The binder, a nanobody, covered a surface on the eL8/eL30/eS12/Gadd45 domain-containing ribosomal protein of the Mycoplasma mycoides group. A helix and its flanking loops formed most of this patch, which mixed hydrophobic side chains, exposed backbone and a few charges. Both the structures and the binding rankings drawn from their interfaces were predicted, not measured.

Target sequence: MQKDKLLKAIGMAYTSNNLITGFRLLEEIKLKKVKFVILSSDMGLAQQKKYINKCLSRNIECVFNVLTKQELSKACGKDILVAIGLKDDNFIKLIKSNL

Starting nanobody: EVQLVESGGGVVQPGGSLRLSCAASGFTISNYVLYWYRQAAGIERELIASISTGGTAKYVDSVKGRFTISRDNSENTMYLQMNSLRAEDTGLYYCTALKIEGNLYRRVDAEEYWGQGTLVTVSS

Predicted complex (target, then binder):
């Protein structure tokens, strides 16, 4: 895993308005409007499993043991981020290449 | 045939300890995230601990510091060491295994397997 490159890719997706964040993310997963999800490794265990189950039921790929809340937040230079979603294929490919 | 079998439950006094086992057969646990749940009478099933494919453990607050999840891929078994048991820990304990590939999960047909449970009773 190339963590520095991963965080830079996330930051670029954020600054170009290509990240779905916050409580909107669960709704976007439910509506199949996201294609890839990153869950923070240190989010609450029950909530993390709930997101995993929703991604599974919608056939949405996700990772959940790679980045902490702090790492996600630093990559975006903003508020504490618990989870993020993406729908742009190019950013998804870039991010997946660094996993 | 795929199976998860929980064992190690029993009756114990408050403050006591138990070690639960979750033995897998029909698949190898190495590519699975493993979870422990418990269910007390009249209450919904509660997720209490997880352990990643790489061995990183997580706990809910009510068991943190008292319970330790571990895995032994060579024995195809997961464990839950329960110390400082309390009456509220009484319940049926289940293990489950969720398949992933590396750090990524992408399958709709959830390969999540469940055991039948092992009963833990904490009573004075």
């Amino acid at each position: 895993m190339q963590k520095d490159k991963l965080l830079k890719a996330i930051g670029m997706a954020y600054t170009s308005n290509n990240l779905i964040t916050g409580f909107r993310l669960l709704e976007e997963i439910k509506l199949k409007k996201v294609k890839f999800v990153i869950l923070s490794s240190d989010m609450g265990l029950a909530q993390q499993k709930k997101y995993i189950n929703k991604c599974l039921s919608r056939n949405i790929e996700c990772v959940f043991n790679v980045l902490t809340k702090q790492e996600l937040s630093k990559a975006c230079g903003k508020d504490i981020l618990v989870a993020i979603g993406l729908k742009d294929d190019n950013f998804i490919k870039l991010i997946k290449s660094n996993l | 045939e795929v199976q998860l079998v929980e064992s190690g439950g029993g009756v114990v006094q408050p403050g006591g300890s138990l070690r639960l086992s979750c033995a897998a057969s029909g698949f190898t646990i190495s590519n699975y995230v493993l979870y422990w749940y418990r269910q007390a009478a009249g209450i919904e099933r509660e997720l209490i601990a997880s352990i990643s494919t790489g061995g990183t453990a997580k706990y809910v607050d009510s068991v943190k510091g008292r319970f330790t999840i571990s895995r032994d891929n060579s024995e195809n078994t997961m464990y839950l060491q329960m110390n400082s048991l309390r009456a509220e820990d009484t319940g049926l304990y289940y293990c489950t295994a969720l398949k992933i590939e590396g750090n990524l999960y992408r399958r709709v047909d959830a390969e999540e397997y469940w055991g039948q449970g092992t009963l833990v009773t904490v009573s004075s």

Numbering runs sequentially along each chain and follows no antibody scheme. At the start, binder Tyr35, Leu47, Ser50 and Lys58 gathered around target Leu45 and Lys49, and binder Glu112 formed a salt bridge with that lysine. The binder's CDR3 loop lay along the target from Glu61 to Val66.

## Mutant 1: K58L

K58L, in CDR2, ranked lower than the starting design. Binder Lys58 had lain against target Leu45 and hydrogen-bonded to target Gln48 and the Ser41 backbone. The mutant could not be placed reliably on the target. Leucine offers hydrocarbon surface but no side-chain donor, so lost hydrogen bonding was a likely cost.

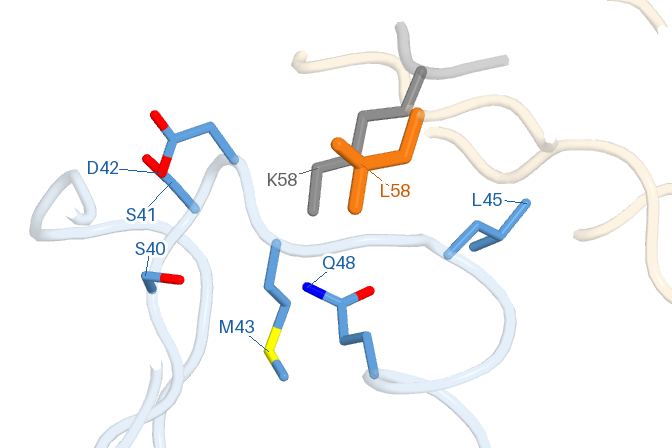
K58L near target Ser41, Leu45 and Gln48, with the old side chain gray, the new one orange and target residues blue. Each close-up shows one of several predicted models, with close polar atoms joined by dashes; the description keeps to bonds found in a majority of the models.

## Mutant 2: Y59V and L98V

Together, Y59V and L98V made the modelled interaction much weaker. Binder Tyr59 had only grazed target Leu45, and binder Leu98 had sat at the fringe of target Lys49, Ile52 and Leu56. Such faint contacts did not explain the drop, and no dependable complex emerged. A shorter, beta-branched valine may have altered loop support at either position.

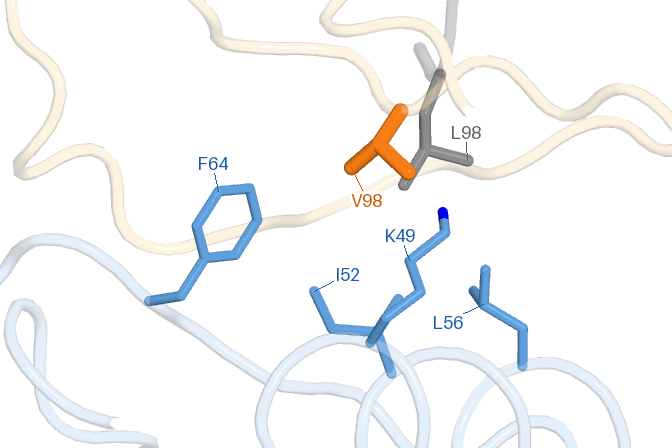
L98V beside target Lys49, Ile52, Leu56 and Phe64.

## Mutant 3: E111P

The calculation strongly disfavored E111P. Binder Glu111 had made no consistent contact with the target, and the mutant's placement was uncertain, so contacts offered no explanation. Proline restricts the backbone and removes its amide hydrogen, which may have distorted CDR3 next to the salt bridge made by binder Glu112.

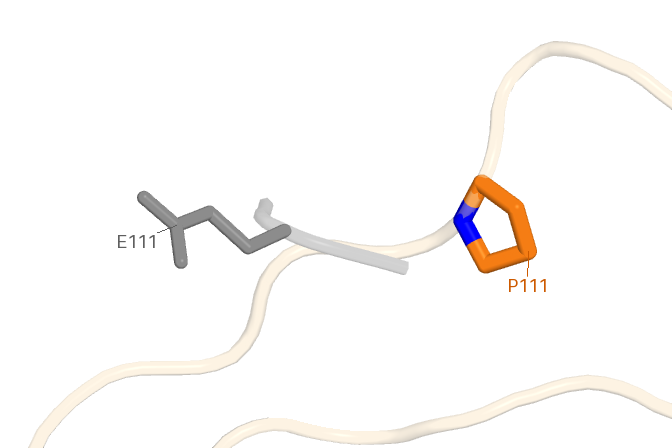
E111P overlaid on the earlier design's pose, with no target residue near enough to draw.

## Mutant 4: Y35E

With Y35E in CDR1, the design ranked far lower. The ring of binder Tyr35 had rested against target Lys49. Glutamate might seem a natural partner for lysine, but the prediction gave no trustworthy arrangement to support that pairing. A broad surface against the lysine's long carbon chain may have mattered more than an opposite charge.

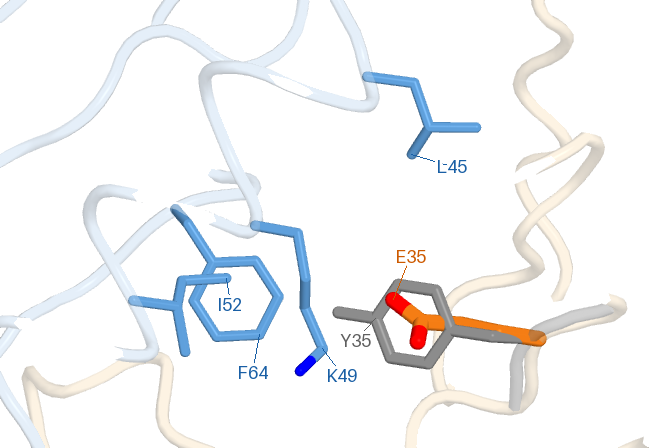
Y35E overlaid on the earlier pose, near target Leu45, Lys49, Ile52 and Phe64.

## Mutant 5: K58H

K58H weakened the modelled interaction sharply. Binder Lys58 had reached target Gln48 and the Ser41 backbone, whereas the histidine mutant had no well-defined position on the target. Histidine can donate hydrogen bonds, but its shorter side chain and rigid ring probably could not present a donor in the geometry this loop required.

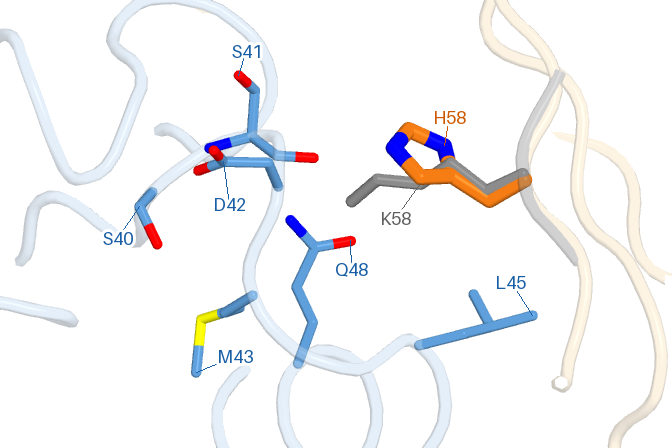
K58H superimposed on the earlier pose, with target Ser41, Met43, Leu45 and Gln48.

## Mutant 6: Y35Q

Y35Q ranked far below the starting design, which remained the best design so far. The substitution removed the binder ring that had met target Lys49, and no reliable binding geometry was found. Since neutral glutamine fared poorly as well, glutamate's charge was unlikely to be the whole problem at this position.

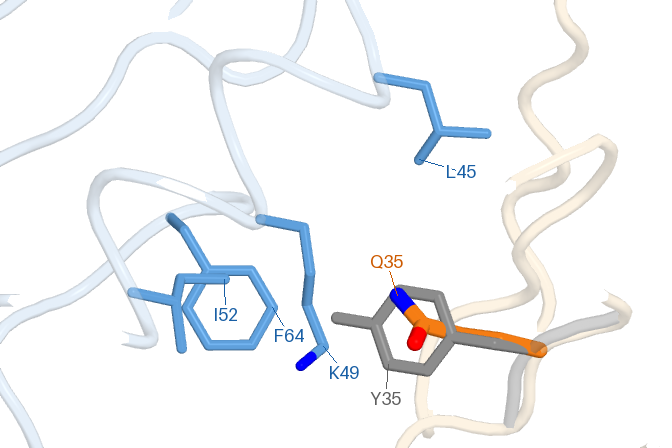
Y35Q laid onto the earlier pose, beside target Leu45, Lys49, Ile52 and Phe64.

## Mutant 7: Y105L

Y105L, in CDR3, made the modelled interaction much stronger and was carried forward. Binder Tyr105 had contacted target Leu56 and formed a backbone-to-backbone hydrogen bond with target Cys62. Leucine kept both and also nestled against Cys62, while binder Arg106 lost its packing with target Glu61. The smaller aliphatic side chain probably fitted this hydrophobic patch more closely than the flat, hydroxyl-tipped ring.

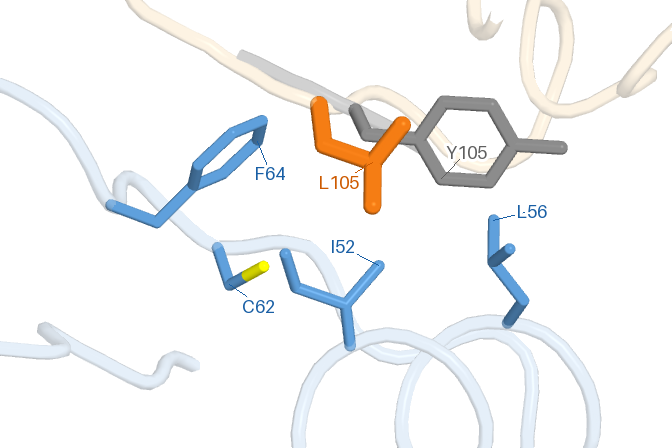
Y105L among target Ile52, Leu56, Cys62 and Phe64.

## Mutant 8: Y35Q

Repeated on the design carrying Y105L, Y35Q was heavily disfavored by the calculation. Without the ring of binder Tyr35 against target Lys49, the nanobody again could not be positioned with confidence. The gain in CDR3 apparently could not make up for a loss on this other part of the interface.

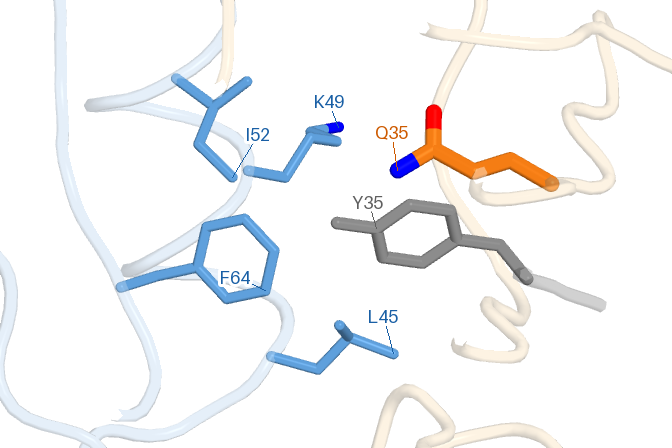
Y35Q with target Leu45, Lys49, Ile52 and Phe64.

## Mutant 9: K58N

K58N left the ranking about level and was not kept. Binder Asn58 retained the contact with target Leu45 and the hydrogen bond to the Ser41 backbone, and bonded to the target's Met43 backbone in place of Gln48. Elsewhere, binder Arg106 regained packing with target Glu61 and moved away from target Lys96, while binder Leu104 lost target Cys62. A well-placed neutral donor therefore seemed sufficient at position 58.

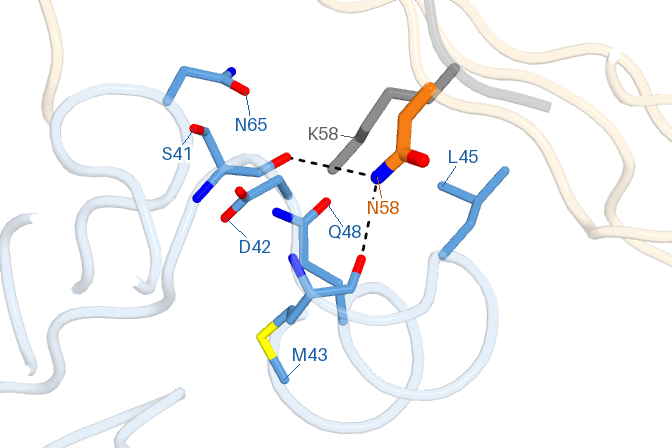
K58N near target Ser41, Met43, Leu45 and Gln48.

## Mutant 10: Y35V

The modelled interaction became far weaker with Y35V. No credible complex showed what replaced the contact between binder Tyr35 and target Lys49. Valine is hydrophobic but short, so its result, alongside those of glutamate and glutamine, suggested that the position depended on the size and flat face of the ring.

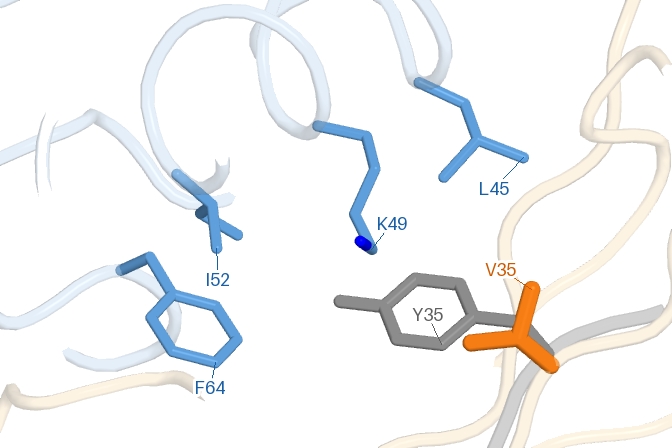
Y35V overlaid on the earlier pose, with target Leu45, Lys49, Ile52 and Phe64.

## Mutant 11: K58F

K58F ranked much lower than the best design so far. Binder Phe58 leaned on target Ser41 but had neither the lysine's hydrogen bonds nor its contact with target Leu45. The nanobody shifted on the target, and binder Ala110 came away from target Leu56. A bulky ring without a donor appeared poorly suited to the exposed backbone here.

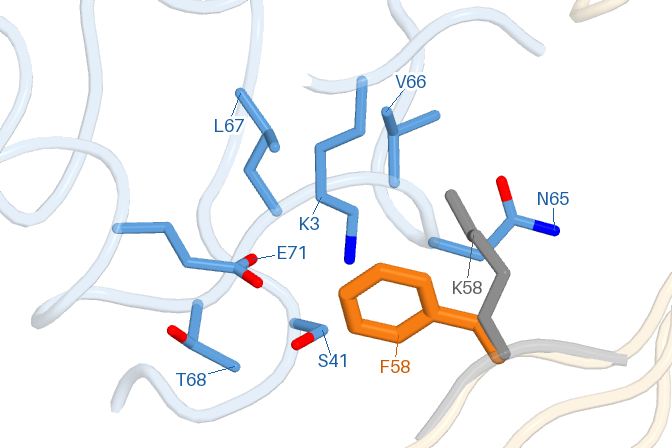
K58F with the old binder laid onto the new pose, near target Ser41, Asn65, Val66 and Thr68.

## Mutant 12: S50G and Y59T

Combining S50G and Y59T made little difference to the modelled interaction, and neither was retained. Binder Gly50 only skimmed target Leu45, which the serine had pressed against, and Thr59 stayed as peripheral as the tyrosine. Binder Tyr35 gained contact with Leu45 and binder Lys58 bonded to the target's Met43 backbone, while binder Leu104 lost target Cys62. These gains and losses may have cancelled out.

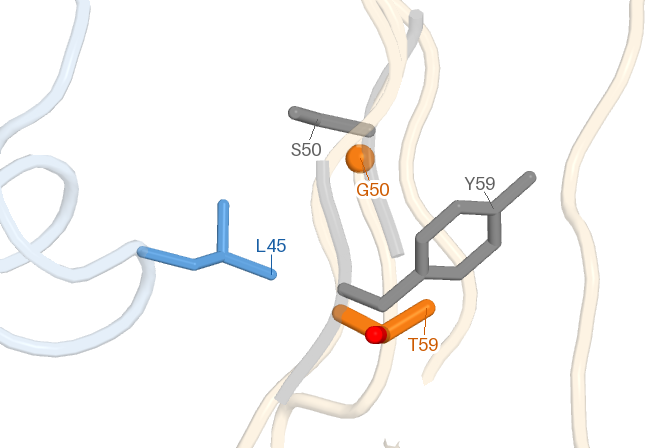
S50G and Y59T beside target Leu45.

## Mutant 13: A110L

A110L, in CDR3, was disfavored by the calculation. Binder Ala110 had sat against target Leu56, yet the larger leucine hardly met that residue. Binder Leu105 picked up target Ile52, but binder Ser50 lost target Leu45. The added bulk seemed to disturb the fit where a methyl group had been enough.

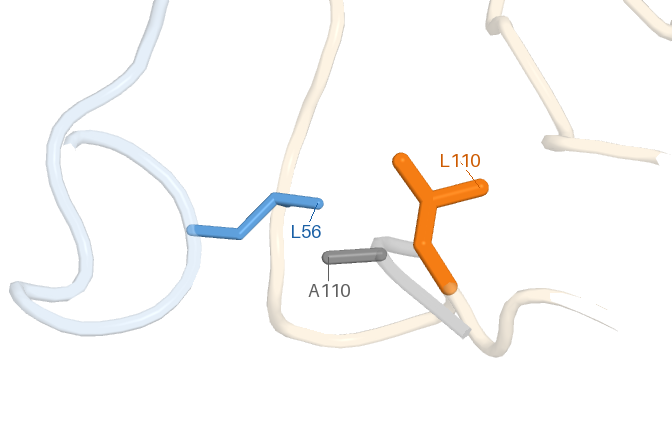
A110L next to target Leu56.

## Mutant 14: K99Y and L104Y

The mutant carrying K99Y and L104Y ranked lower. Binder position 99 had no lasting target contact as either residue. At binder position 104, tyrosine kept target Phe36 and Val63 but exchanged Glu61 and Cys62 for Lys96 and Leu99, near the target's C-terminus. That may have loosened the hold on the target loop, although an indirect effect of K99Y could not be excluded.

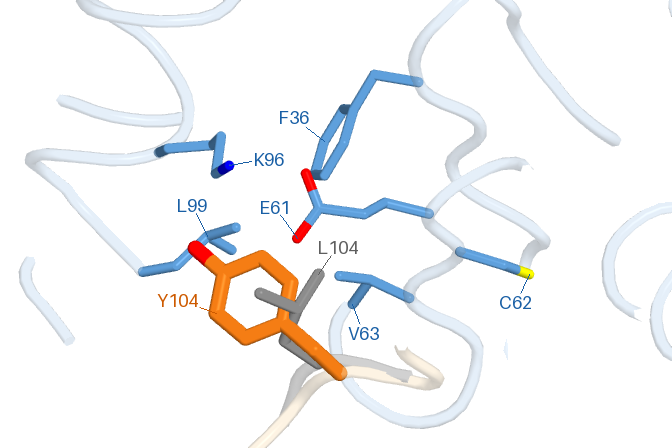
L104Y among target Phe36, Glu61, Cys62, Val63, Lys96 and Leu99.

## Mutant 15: L98T and A110V

L98T with A110V gave a much weaker modelled interaction. Binder Leu98 had brushed target Ile52 and Leu56, whereas threonine only approached target Lys49. Binder Val110 preserved the contact with Leu56. Binder Leu104 lost target Cys62, and binder Arg106 settled against target Glu61, away from Lys96. Reduced hydrophobic cover over the target helix was a plausible cause, but the two substitutions were not separated.

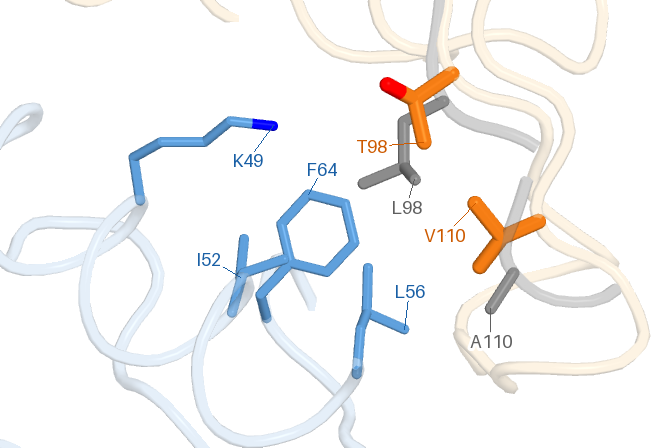
A110V and L98T near target Lys49, Ile52, Leu56 and Phe64.

## Mutant 16: L98G and N103G

The ranking fell steeply with L98G and N103G. Binder Asn103 had lain against target Val66, and binder Leu98 had been loosely next to target Ile52 and Leu56. The new complex was too uncertain to interpret. Glycine removed both side chains and may have made CDR3 too flexible. Each mutant that shortened Leu98 had ranked far lower, though always with a second substitution present.

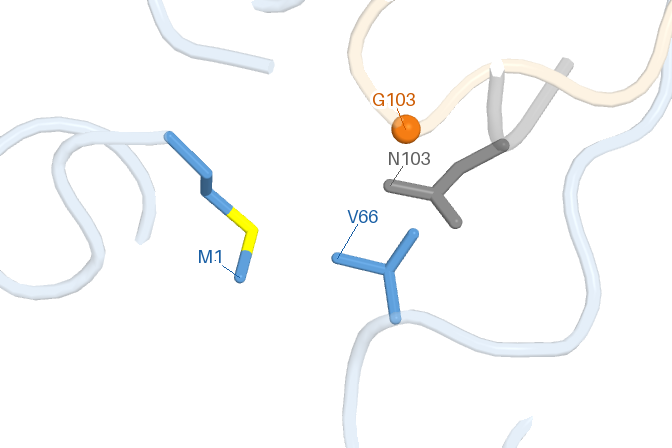
N103G beside target Met1 and Val66.

## Mutant 17: K58R and R106I

K58R and R106I together were favored by the calculation, and both joined Y105L in the best design so far. Binder Arg58 stayed against target Leu45 and hydrogen-bonded to the Ser41 and Met43 backbones, giving up Gln48. Binder Arg106 had formed a salt bridge with target Glu61 but also sat near the like charge of target Lys96. Isoleucine instead met target Ile52, Leu56, Cys62 and Phe64, with a backbone hydrogen bond to Cys62.

Nearby, binder Leu98 closed onto target Leu56, binder Asn103 left target Val66, and binder Leu104 traded target Phe36 and Glu61 for Val66 and Leu99. Hydrophobic burial and relief of repulsion may have outweighed the lost salt bridge, but neither substitution could be credited alone.

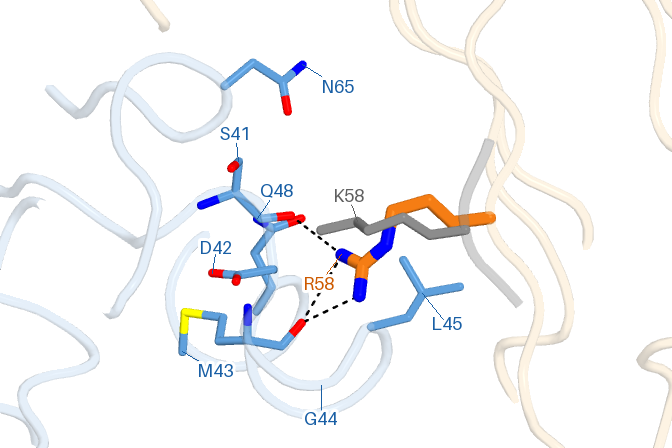
K58R with target Ser41, Asp42, Met43, Leu45 and Gln48.

## Mutant 18: R107P

R107P strengthened the modelled interaction and was kept. Binder Arg107 had made only glancing contact with target Glu61, whereas proline fitted against target Leu56, Asn59, Ile60 and Glu61. Binder Arg58 gained target Asp42, and binder Asn103 returned to target Val66. Binder Leu104 left target Val66 and Leu99 for Phe36, which binder Leu105 released. The compact ring probably suited the end of the target helix and may also have steadied CDR3.

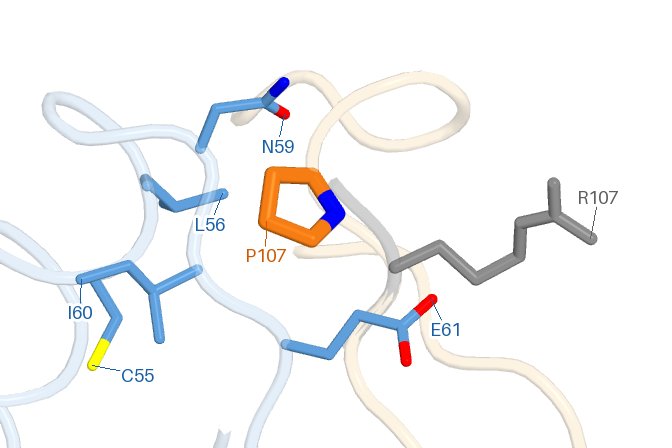
R107P beside target Leu56, Asn59, Ile60 and Glu61.

## Mutant 19: Y59F

Y59F ranked about the same as the best design so far and was not adopted. With or without its hydroxyl, the ring at binder position 59 stayed at the edge of target Leu45. The hydroxyl thus appeared to contribute little to the predicted interface.

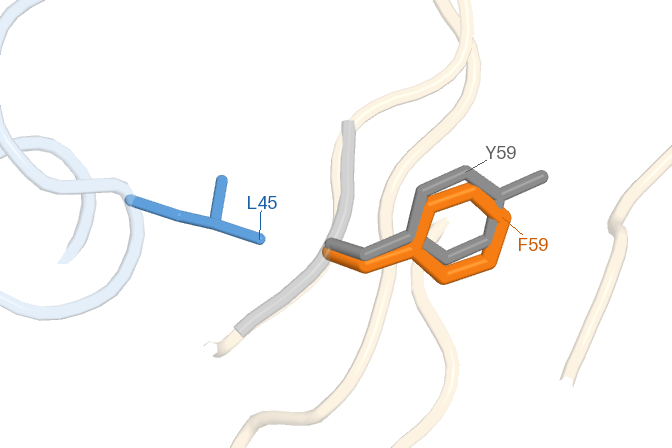
Y59F next to target Leu45.

## Overall design and target preferences

The best design overall carried K58R, Y105L, R106I and R107P. It ranked far higher than the start, and its interface was predicted with confidence.

Final nanobody: EVQLVESGGGVVQPGGSLRLSCAASGFTISNYVLYWYRQAAGIERELIASISTGGTARYVDSVKGRFTISRDNSENTMYLQMNSLRAEDTGLYYCTALKIEGNLLIPVDAEEYWGQGTLVTVSS

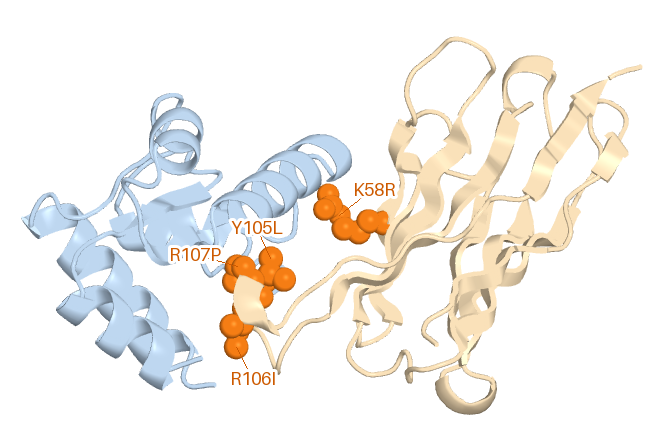
The whole final complex, with the target pale blue, the binder pale orange and the side chains that differ from the start as orange spheres.

The predictions favored a CDR3 that paired its backbone with target Cys62 and covered the surface around target Leu56 with aliphatic side chains. Leucine at binder position 105 and proline at 107 each helped as single substitutions. Isoleucine at 106 was supported only in combination with Arg58, and its contacts were not evident in the final model. Binder Leu104 against target Phe36 and Val63, binder Val33 and Ile100 against target Phe64, and binder Asn103 against target Val66 completed this side.

Around target Leu45 and Lys49, the calculation preferred tyrosine at binder position 35 to every replacement tried, with binder Leu47 and the Glu112 salt bridge alongside. Binder position 58 did best with a donor able to reach the target's Ser41 backbone, as lysine, asparagine and arginine all did.

The predictions argued against leucine or a ring at binder position 58, leucine at 110 and proline at 111. Less certainly, because the substitutions came in pairs, they also disfavored shortening Leu98 or enlarging Leu104. Overall, they favored closely fitting nonpolar side chains over the target's hydrophobic patch and well-placed hydrogen bonds to its exposed backbone.